Editing a nanobody against a Brassica Bet v I/Major latex protein

The target is a Bet v I/Major latex protein domain-containing protein from Brassica, possibly just one domain of it: MGLSGVLHVEVEVKSPAEKFWVALGDGSPLVKVSAERIETVDLENKSMTYSIIGGEMLEYYKTFKGTITVTPKGGGSILKWSAEFEKTGHEIEDPHVIKDFAVKNFKEIDEYLLKQSSV

The starting nanobody, numbered sequentially along its chain like the target, is: QVQLVESGGGLVQAEGSLRLSCLVSGDISTVFSIGWYRQAPGKQREFVARIVGGSHIKYADSVRGRFTISKDNSKKTLYLQMGSLQPEDTAVYYCRLLTQGEYWGQGTQVTVSS

Predicted structure:
Amino acid sequence: MGLSGVLHVEVEVKSPAEKFWVALGDGSPLVKVSAERIETVDLENKSMTYSIIGGEMLEYYKTFKGTITVTPKGGGSILKWSAEFEKTGHEIEDPHVIKDFAVKNFKEIDEYLLKQSSV
Amino acid sequence: QVQLVESGGGLVQAEGSLRLSCLVSGDISTVFSIGWYRQAPGKQREFVARIVGGSHIKYADSVRGRFTISKDNSKKTLYLQMGSLQPEDTAVYYCRLLTQGEYWGQGTQVTVSS
């Protein structure tokens, strides 16, 4: 049984990609269970990769690397989130709760941006 | 916004038992972990027991076999059944919930007399 795995999710949001990308870069937290280090940033394709380097999350995942890509769709955006991880033991669940936090955070950012633009 | 309220602490003789409760209110649909910590006078707060990802249970070595963590989702309550209590278990016991934020209760005092 391998301890390594990958998760993916796509989330459609209403905010334009450029605004959403800027909000992500302003340090909107994805998960408070961890400390993060930005590994790569691709400004042209609005994609970034980060690693988890601290926090309770490392008790369960020896490594965790996330990738977020913001793609325009109509007047809104598609958020693609993926994670590559290695568990500390076979009893550890895949990090679906972290995926759920990411989805919730994306939707909260979108709501924030939409309220600012309603003026 | 999440609130945690502990209860069930008190004075008990060594080798006795107590059951602590932690009532959770607010949005708990995306919980990473929920558990118990304790702090004895003059000591740092230490981990006691935790439920991770809804089902994985971990215990500190000092309480393994004596304490049992459980939860009742319908009552939104976390429990700590403490057995074979020793004076060294004397502490304020705190409930902790980790989600997108970190939440602590006010604590409940457990005092074990010899």
């Amino acid at each position: 049984m391998g301890l390594s795995g990958v998760l993916h999710v796509e989330v459609e949001v209403k905010s334009p990609a450029e605004k959403f990308w800027v909000a992500l870069g302003d340090g909107s937290p994805l998960v408070k269970v961890s400390a993060e280090r930005i590994e790569t940033v691709d400004l042209e394709n609005k994609s970034m990769t980060y690693s988890i380097i601290g926090g309770e999350m490392l008790e369960y995942y020896k490594t965790f690397k996330g990738t977020i890509t913001v793609t325009p769709k109509g007047g809104g955006s598609i958020l693609k989130w993926s994670a590559e991880f290695e568990k500390t033991g076979h009893e550890i669940e895949d990090p679906h709760v972290i995926k759920d936090f990411a989805v919730k955070n994306f939707k909260e950012i979108d709501e924030y941006l939409l309220k600012q633009s309603s003026v | 916004q999440v609130q945690l309220v502990e209860s069930g602490g008190g004075l008990v003789q060594a080798e006795g038992s107590l059951r602590l409760s932690c009532l959770v209110s607010g949005d708990i649909s995306t919980v990473f972990s929920i558990g118990w910590y304790r702090q004895a006078p003059g000591k740092q707060r230490e981990f006691v027991a935790r439920i991770v990802g809804g089902s994985h249970i971990k215990y500190a070595d000092s309480v393994r076999g004596r304490f049992t963590i459980s939860k009742d989702n319908s009552k939104k309550t976390l429990y700590l059944q403490m057995g074979s209590l020793q004076p060294e278990d004397t502490a304020v016991y705190y409930c902790r919930l980790l989600t997108q934020g970190e939440y602590w209760g006010q604590g409940t005092q457990v005092t074990v007399s010899s």

Nothing here is measured: all structures and effects on binding are computed predictions.

The first step is Phe32Val, in the nanobody's CDR1, and it is predicted to be deleterious. Phe32 lies against the target's Val33, Glu56, Met57, Tyr60, Val97, Ile98 and Phe101, a largely hydrophobic patch formed mostly by helices. With valine, the nanobody has no reliable placement on the target. Valine is also hydrophobic, but it is probably too short to fill the space an aromatic ring occupies.

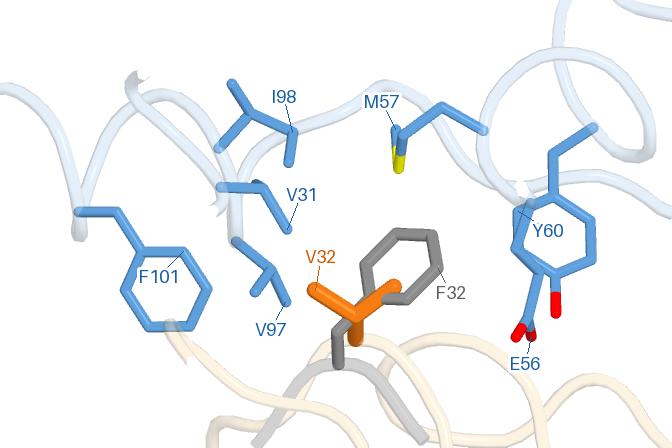
Phe32Val near target Met57, Tyr60, Ile98 and Phe101, with the old side chain gray, the new one orange and target residues blue. Only one of the repeated predictions is pictured each time, with dashes for its possible hydrogen bonds; the description keeps to bonds found in a majority of the models.

Arg96Asp, in CDR3 of the starting design, is also predicted to be deleterious. The arginine forms a salt bridge with the target's helical Glu56, whereas the aspartate variant yields no dependable complex. The edit removes a positive partner for that glutamate and could add repulsion between like charges.

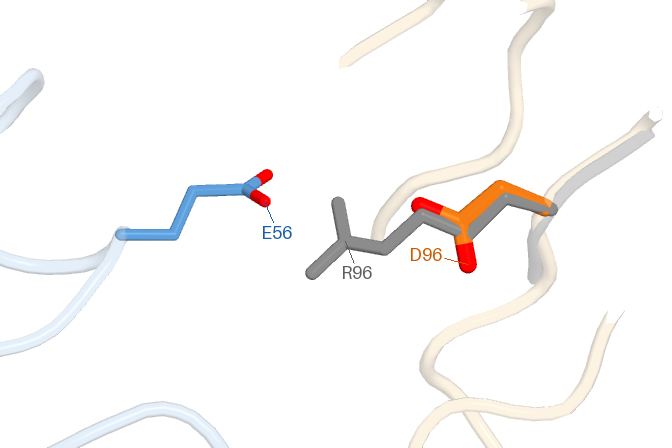
Arg96Asp and target Glu56, with the variant overlaid on the earlier pose.

For Arg50Phe, in CDR2, the predicted effect is deleterious. Arg50 rests against the target's Glu56, makes salt bridges with Glu56 and Glu59, and hydrogen-bonds to Tyr60. With phenylalanine, the binding position becomes uncertain. A nonpolar ring supplies neither charge nor a hydrogen-bond donor, so it seems a poor match for this acidic stretch of helix.

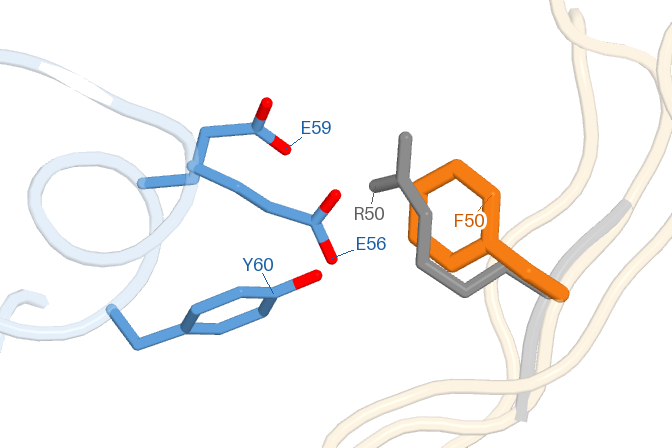
Arg50Phe with target Glu56, Glu59 and Tyr60, the variant superimposed on the earlier pose.

At the same position, Arg50Lys is predicted to be neutral. Lysine gives up the packing against the target's Glu56 but preserves the salt bridges to Glu56 and Glu59 and the hydrogen bond to Tyr60. Together with the phenylalanine result, this suggests that a positive charge on a long side chain matters more than arginine's exact shape. The starting design remains the best design so far.

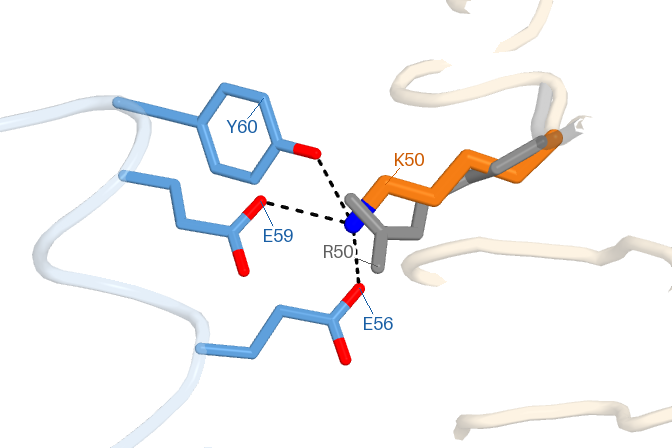
Arg50Lys beside target Glu56, Glu59 and Tyr60.

The next step, Arg96Ile, is predicted to be deleterious. Isoleucine cannot reproduce the salt bridge to the target's Glu56, and no convincing pose emerges. Since isoleucine is uncharged, repulsion is evidently not needed for a setback here; losing the arginine appears to be enough.

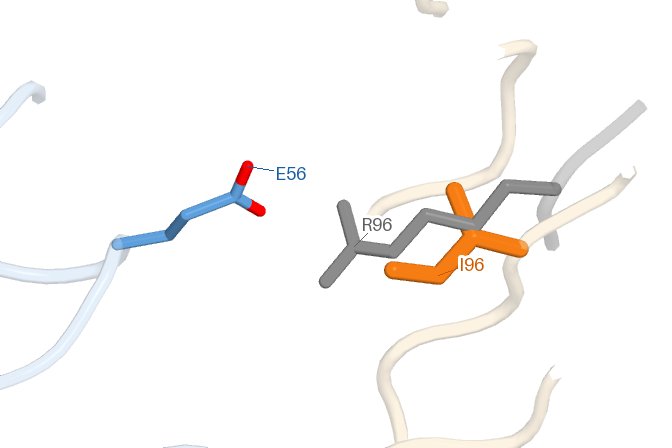
Arg96Ile beside target Glu56.

His56Pro, in CDR2, is predicted to be strongly beneficial. Histidine touches Glu91 and Ile92 in a target loop, while proline touches only Glu91, but its neighbors gain. The nanobody's Ser55 now packs against the target's Tyr60 and Ile92, and the backbone of its Gly54 hydrogen-bonds to the target's Glu93. Ser55's original hydrogen bond to Glu93 gives way to one with that residue's backbone, and the nanobody's Arg50 loses its bond to Tyr60. Proline restricts backbone motion and may hold CDR2 in a shape that fits better. This variant becomes the best design so far, and Pro56 is carried forward.

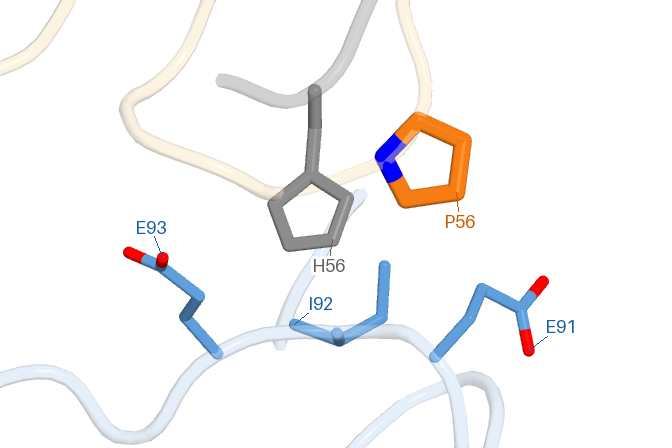
His56Pro next to target Glu91, Ile92 and Glu93.

On this new background, Gly53Thr in CDR2 is predicted to be deleterious. Glycine only grazes the target's Glu93, and threonine finds no consistent contact. The nanobody's Ser55 loses its hold on the target's Ile92 and Glu93 backbone. Its Gly54 shifts to a backbone-to-backbone bond with Glu93, and its Arg50 regains the bond to Tyr60. Glycine may permit a tight loop shape that a side chain disturbs.

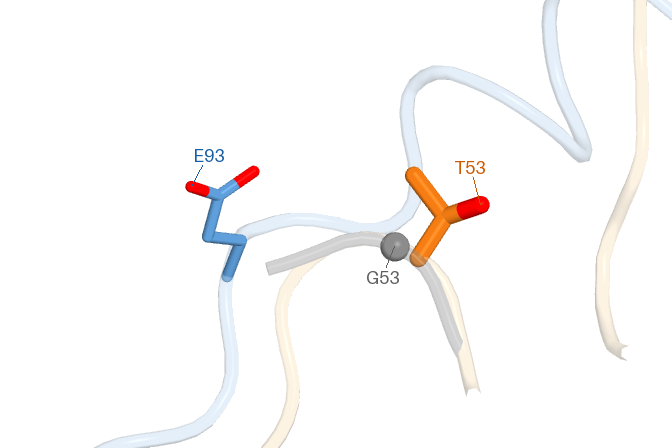
Gly53Thr near target Glu93.

A strongly deleterious effect is predicted for Ser55Trp. This CDR2 serine sits against the target's Tyr60 and Ile92 and hydrogen-bonds to the backbone of Glu93. Tryptophan leaves the complex without a reliable pose, probably because its large ring system cannot fit where serine does, between the target's helix and loop.

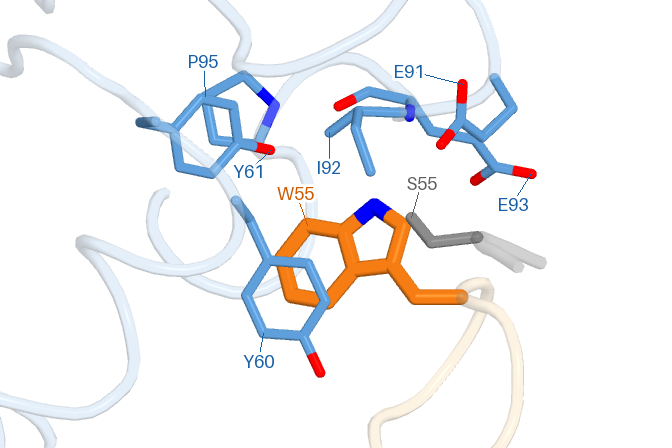
Ser55Trp among target Tyr60, Tyr61, Ile92 and Glu93.

Leu98Tyr, in CDR3, is likewise predicted to be strongly deleterious. Leucine contacts the target's Val33 and Glu56, while tyrosine retains only Glu56. The nanobody's Phe32 also loses contact with the target's Glu56, Val97 and Phe101. The longer, more rigid side chain may therefore be unsettling the central aromatic packing.

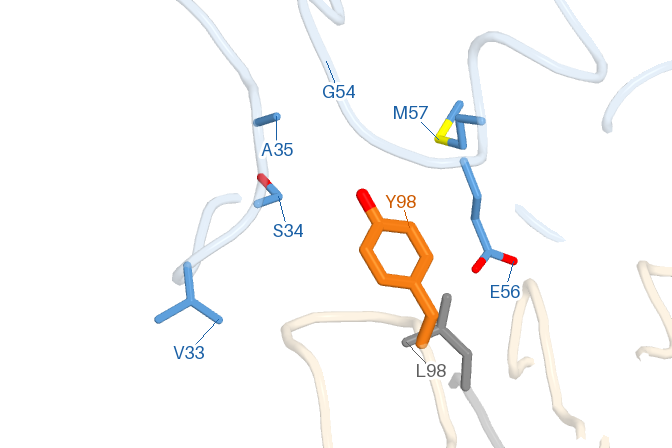
Leu98Tyr near target Val33, Glu56 and Met57.

With Gly53Met, the prediction is strongly deleterious. The glycine's faint contact with the target's Glu93 gives way to a complex that cannot be placed with confidence. Methionine is flexible and unbranched, so threonine's branching is unlikely to be the whole problem at this position. CDR2 may need glycine's small size or its backbone freedom.

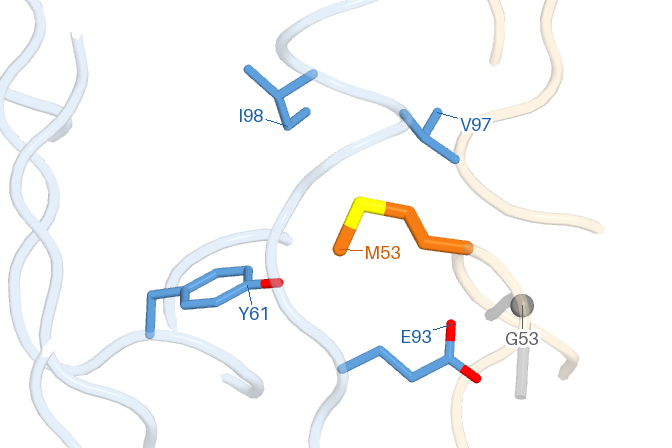
Gly53Met near target Tyr61, Glu93, Val97 and Ile98.

Arg96Ser is predicted to be strongly deleterious. Serine is polar, but too short and lacking the charge to replace arginine's salt bridge to the target's Glu56, and again no stable placement is found. Acidic, hydrophobic and small polar replacements have all fared worse, which points to the salt bridge as what they are missing.

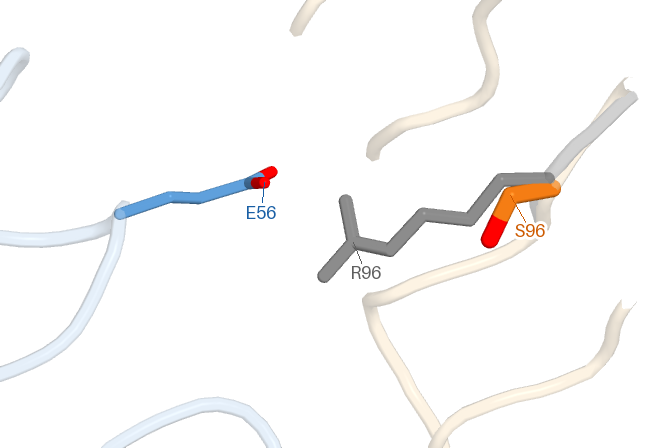
Arg96Ser and target Glu56, with the variant overlaid on the earlier pose.

In CDR1, Thr30Ser is predicted to be beneficial. In the best design so far, threonine lies against the target's helical Asp100 and Phe101. Serine, lacking the methyl group, touches only Phe101, and the nanobody's Phe32 loses contact with the target's Val97. These losses do not explain the improvement, though a smaller residue might let CDR1 settle more easily. Ser30 joins Pro56 in the new best design so far.

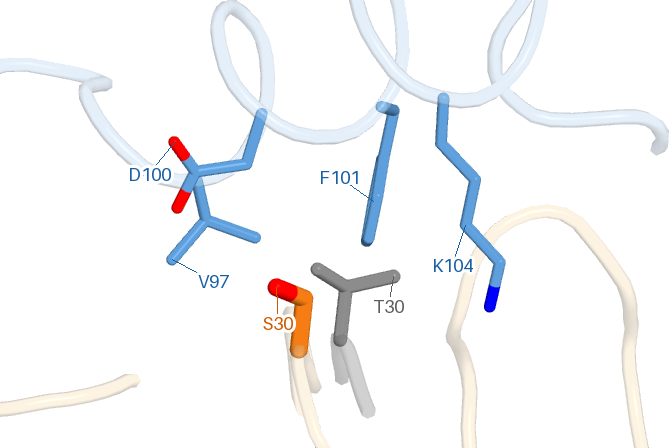
Thr30Ser beside target Asp100 and Phe101.

The following step, Ser55Ala, is predicted to be strongly deleterious. Alanine keeps the contact with the target's Tyr60 but loses Ile92 and the hydrogen bond to the Glu93 backbone. The nanobody's Gly54 changes to a backbone-to-backbone bond with Glu93, while its Phe32 and Lys58 lose packing against the target's Tyr61 and Tyr60, respectively. Small size alone is not sufficient, and serine's hydroxyl probably helps secure the loop.

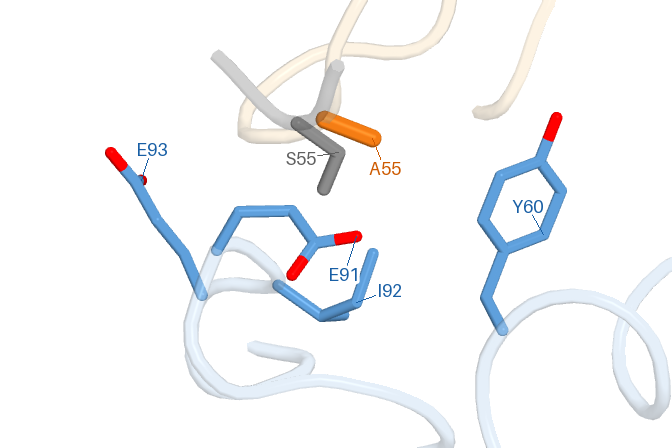
Ser55Ala among target Tyr60, Glu91, Ile92 and Glu93.

For Asp27His, in CDR1, the predicted outcome is strongly deleterious. In the best design so far, Asp27 forms a salt bridge with the target's helical Lys104; histidine makes no lasting contact. The nanobody's Ser29 picks up a hydrogen bond to Lys104, but its Phe32 loses the target's Tyr61 and its Thr99 loses Phe101. The charge pair may steady this edge of the interface in a way a neutral hydrogen bond cannot.

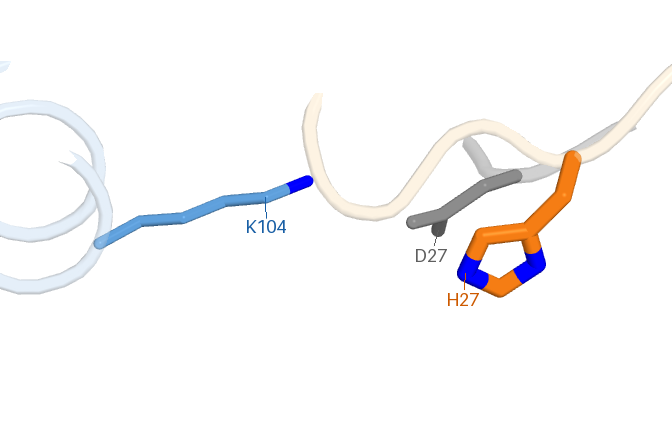
Asp27His near target Lys104.

Gly53Thr returns, now with Ser30 present, and is again predicted to be deleterious. Where glycine brushed the target's Glu93, threonine this time packs against Val97. However, the nanobody's Ser55 again loses the target's Ile92, its Gly54 again switches to a backbone-to-backbone bond with Glu93, and its Phe32 loses Tyr61. The new contact apparently does not repay the disturbance around it.

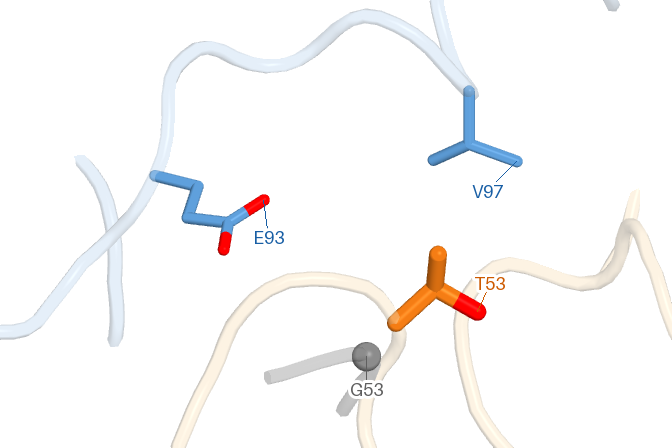
Gly53Thr near target Glu93 and Val97.

Val52Arg, in CDR2, is predicted to be strongly deleterious. Valine packs against the target's Tyr60, and with arginine no credible pose remains. Although the target's Glu56 and Glu59 are nearby, the nanobody's Arg50, Lys58 and Arg96 already pair with them. A further long, positive side chain probably crowds a spot suited to a compact hydrophobic one.

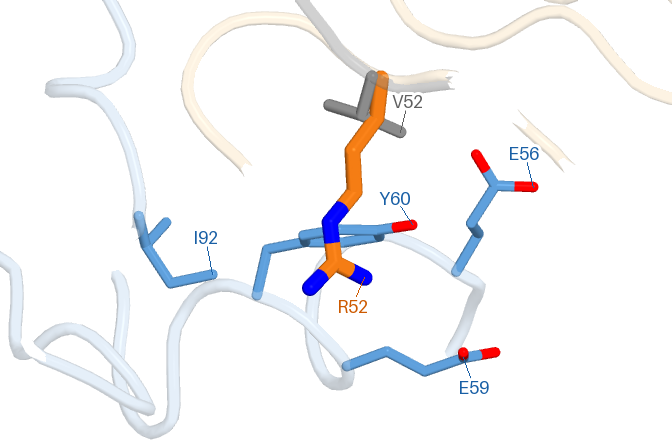
Val52Arg with target Glu56, Glu59, Tyr60 and Ile92, the variant superimposed on the earlier pose.

The predicted effect of Leu98Trp is deleterious. In the best design so far, leucine touches the target's Val31, Val33 and Glu56. Tryptophan trades Val31 for Met57, and the nanobody's Phe32 loses contact with the target's Tyr60. As with tyrosine, an aromatic ring at this position seems to come at the expense of Phe32's fit.

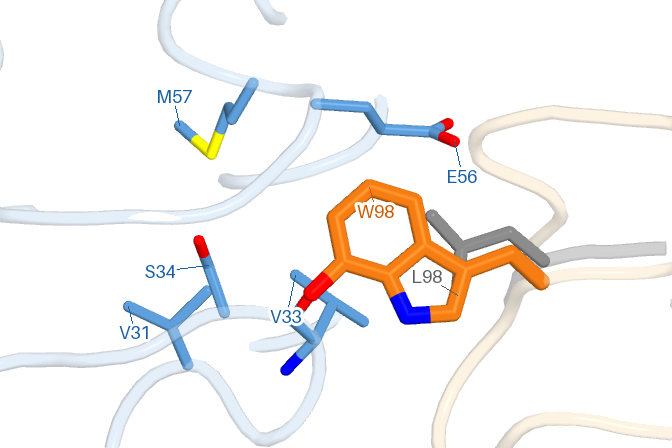
Leu98Trp near target Val31, Val33, Glu56 and Met57.

Ser55Thr is predicted to be strongly deleterious. Threonine retains a hydroxyl, yet it loses serine's packing against the target's Tyr60 and Ile92 and its hydrogen bond to the Glu93 backbone, leaving only a glancing contact with Glu93. The nanobody's Phe32 also loses the target's Tyr61. Taken with alanine and tryptophan, this suggests that the site needs a hydroxyl with no extra bulk.

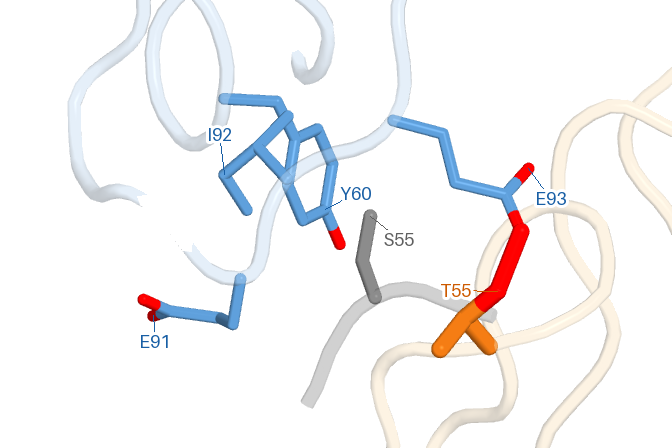
Ser55Thr among target Tyr60, Glu91, Ile92 and Glu93.

The best design overall carries Thr30Ser/His56Pro. It is predicted to be a large improvement on the start, with moderate confidence in its modelled interface.

Its sequence is: QVQLVESGGGLVQAEGSLRLSCLVSGDISSVFSIGWYRQAPGKQREFVARIVGGSPIKYADSVRGRFTISKDNSKKTLYLQMGSLQPEDTAVYYCRLLTQGEYWGQGTQVTVSS

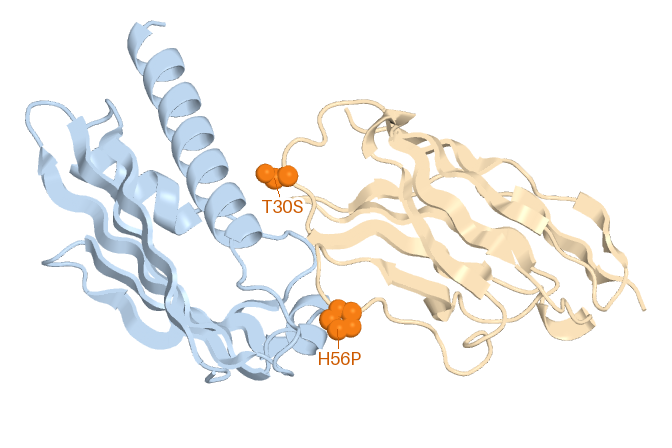
The final complex, with the target pale blue, the nanobody pale orange and the side chains that differ from the start as orange spheres.

Against this target, the predictions favor an aromatic center with matched charges around it. The nanobody's Phe32 covers the patch around the target's Met57, Tyr60, Tyr61, Ile98 and Phe101, supported by aliphatic side chains at Val52 and Leu98. The target's Glu56 and Glu59 call for long, positive partners: arginine or lysine at nanobody position 50, and arginine at 96. The nanobody's Ser33 and Lys58 also engage these glutamates, though neither is tested by an edit. At the edge, the target's Lys104 is well matched by the nanobody's Asp27, and serine is preferred to threonine at nanobody position 30, against the target's Phe101.

Facing the target loop from Glu91 to Glu93, the predictions favor a compact CDR2 with Gly53, Ser55 and Pro56, where backbone shape seems to matter as much as direct contact. In the nanobody, they argue against shrinking Phe32, removing the charges at 27, 50 or 96, adding a side chain at 53, replacing Ser55 even conservatively, and placing arginine at 52 or a large aromatic ring at 98.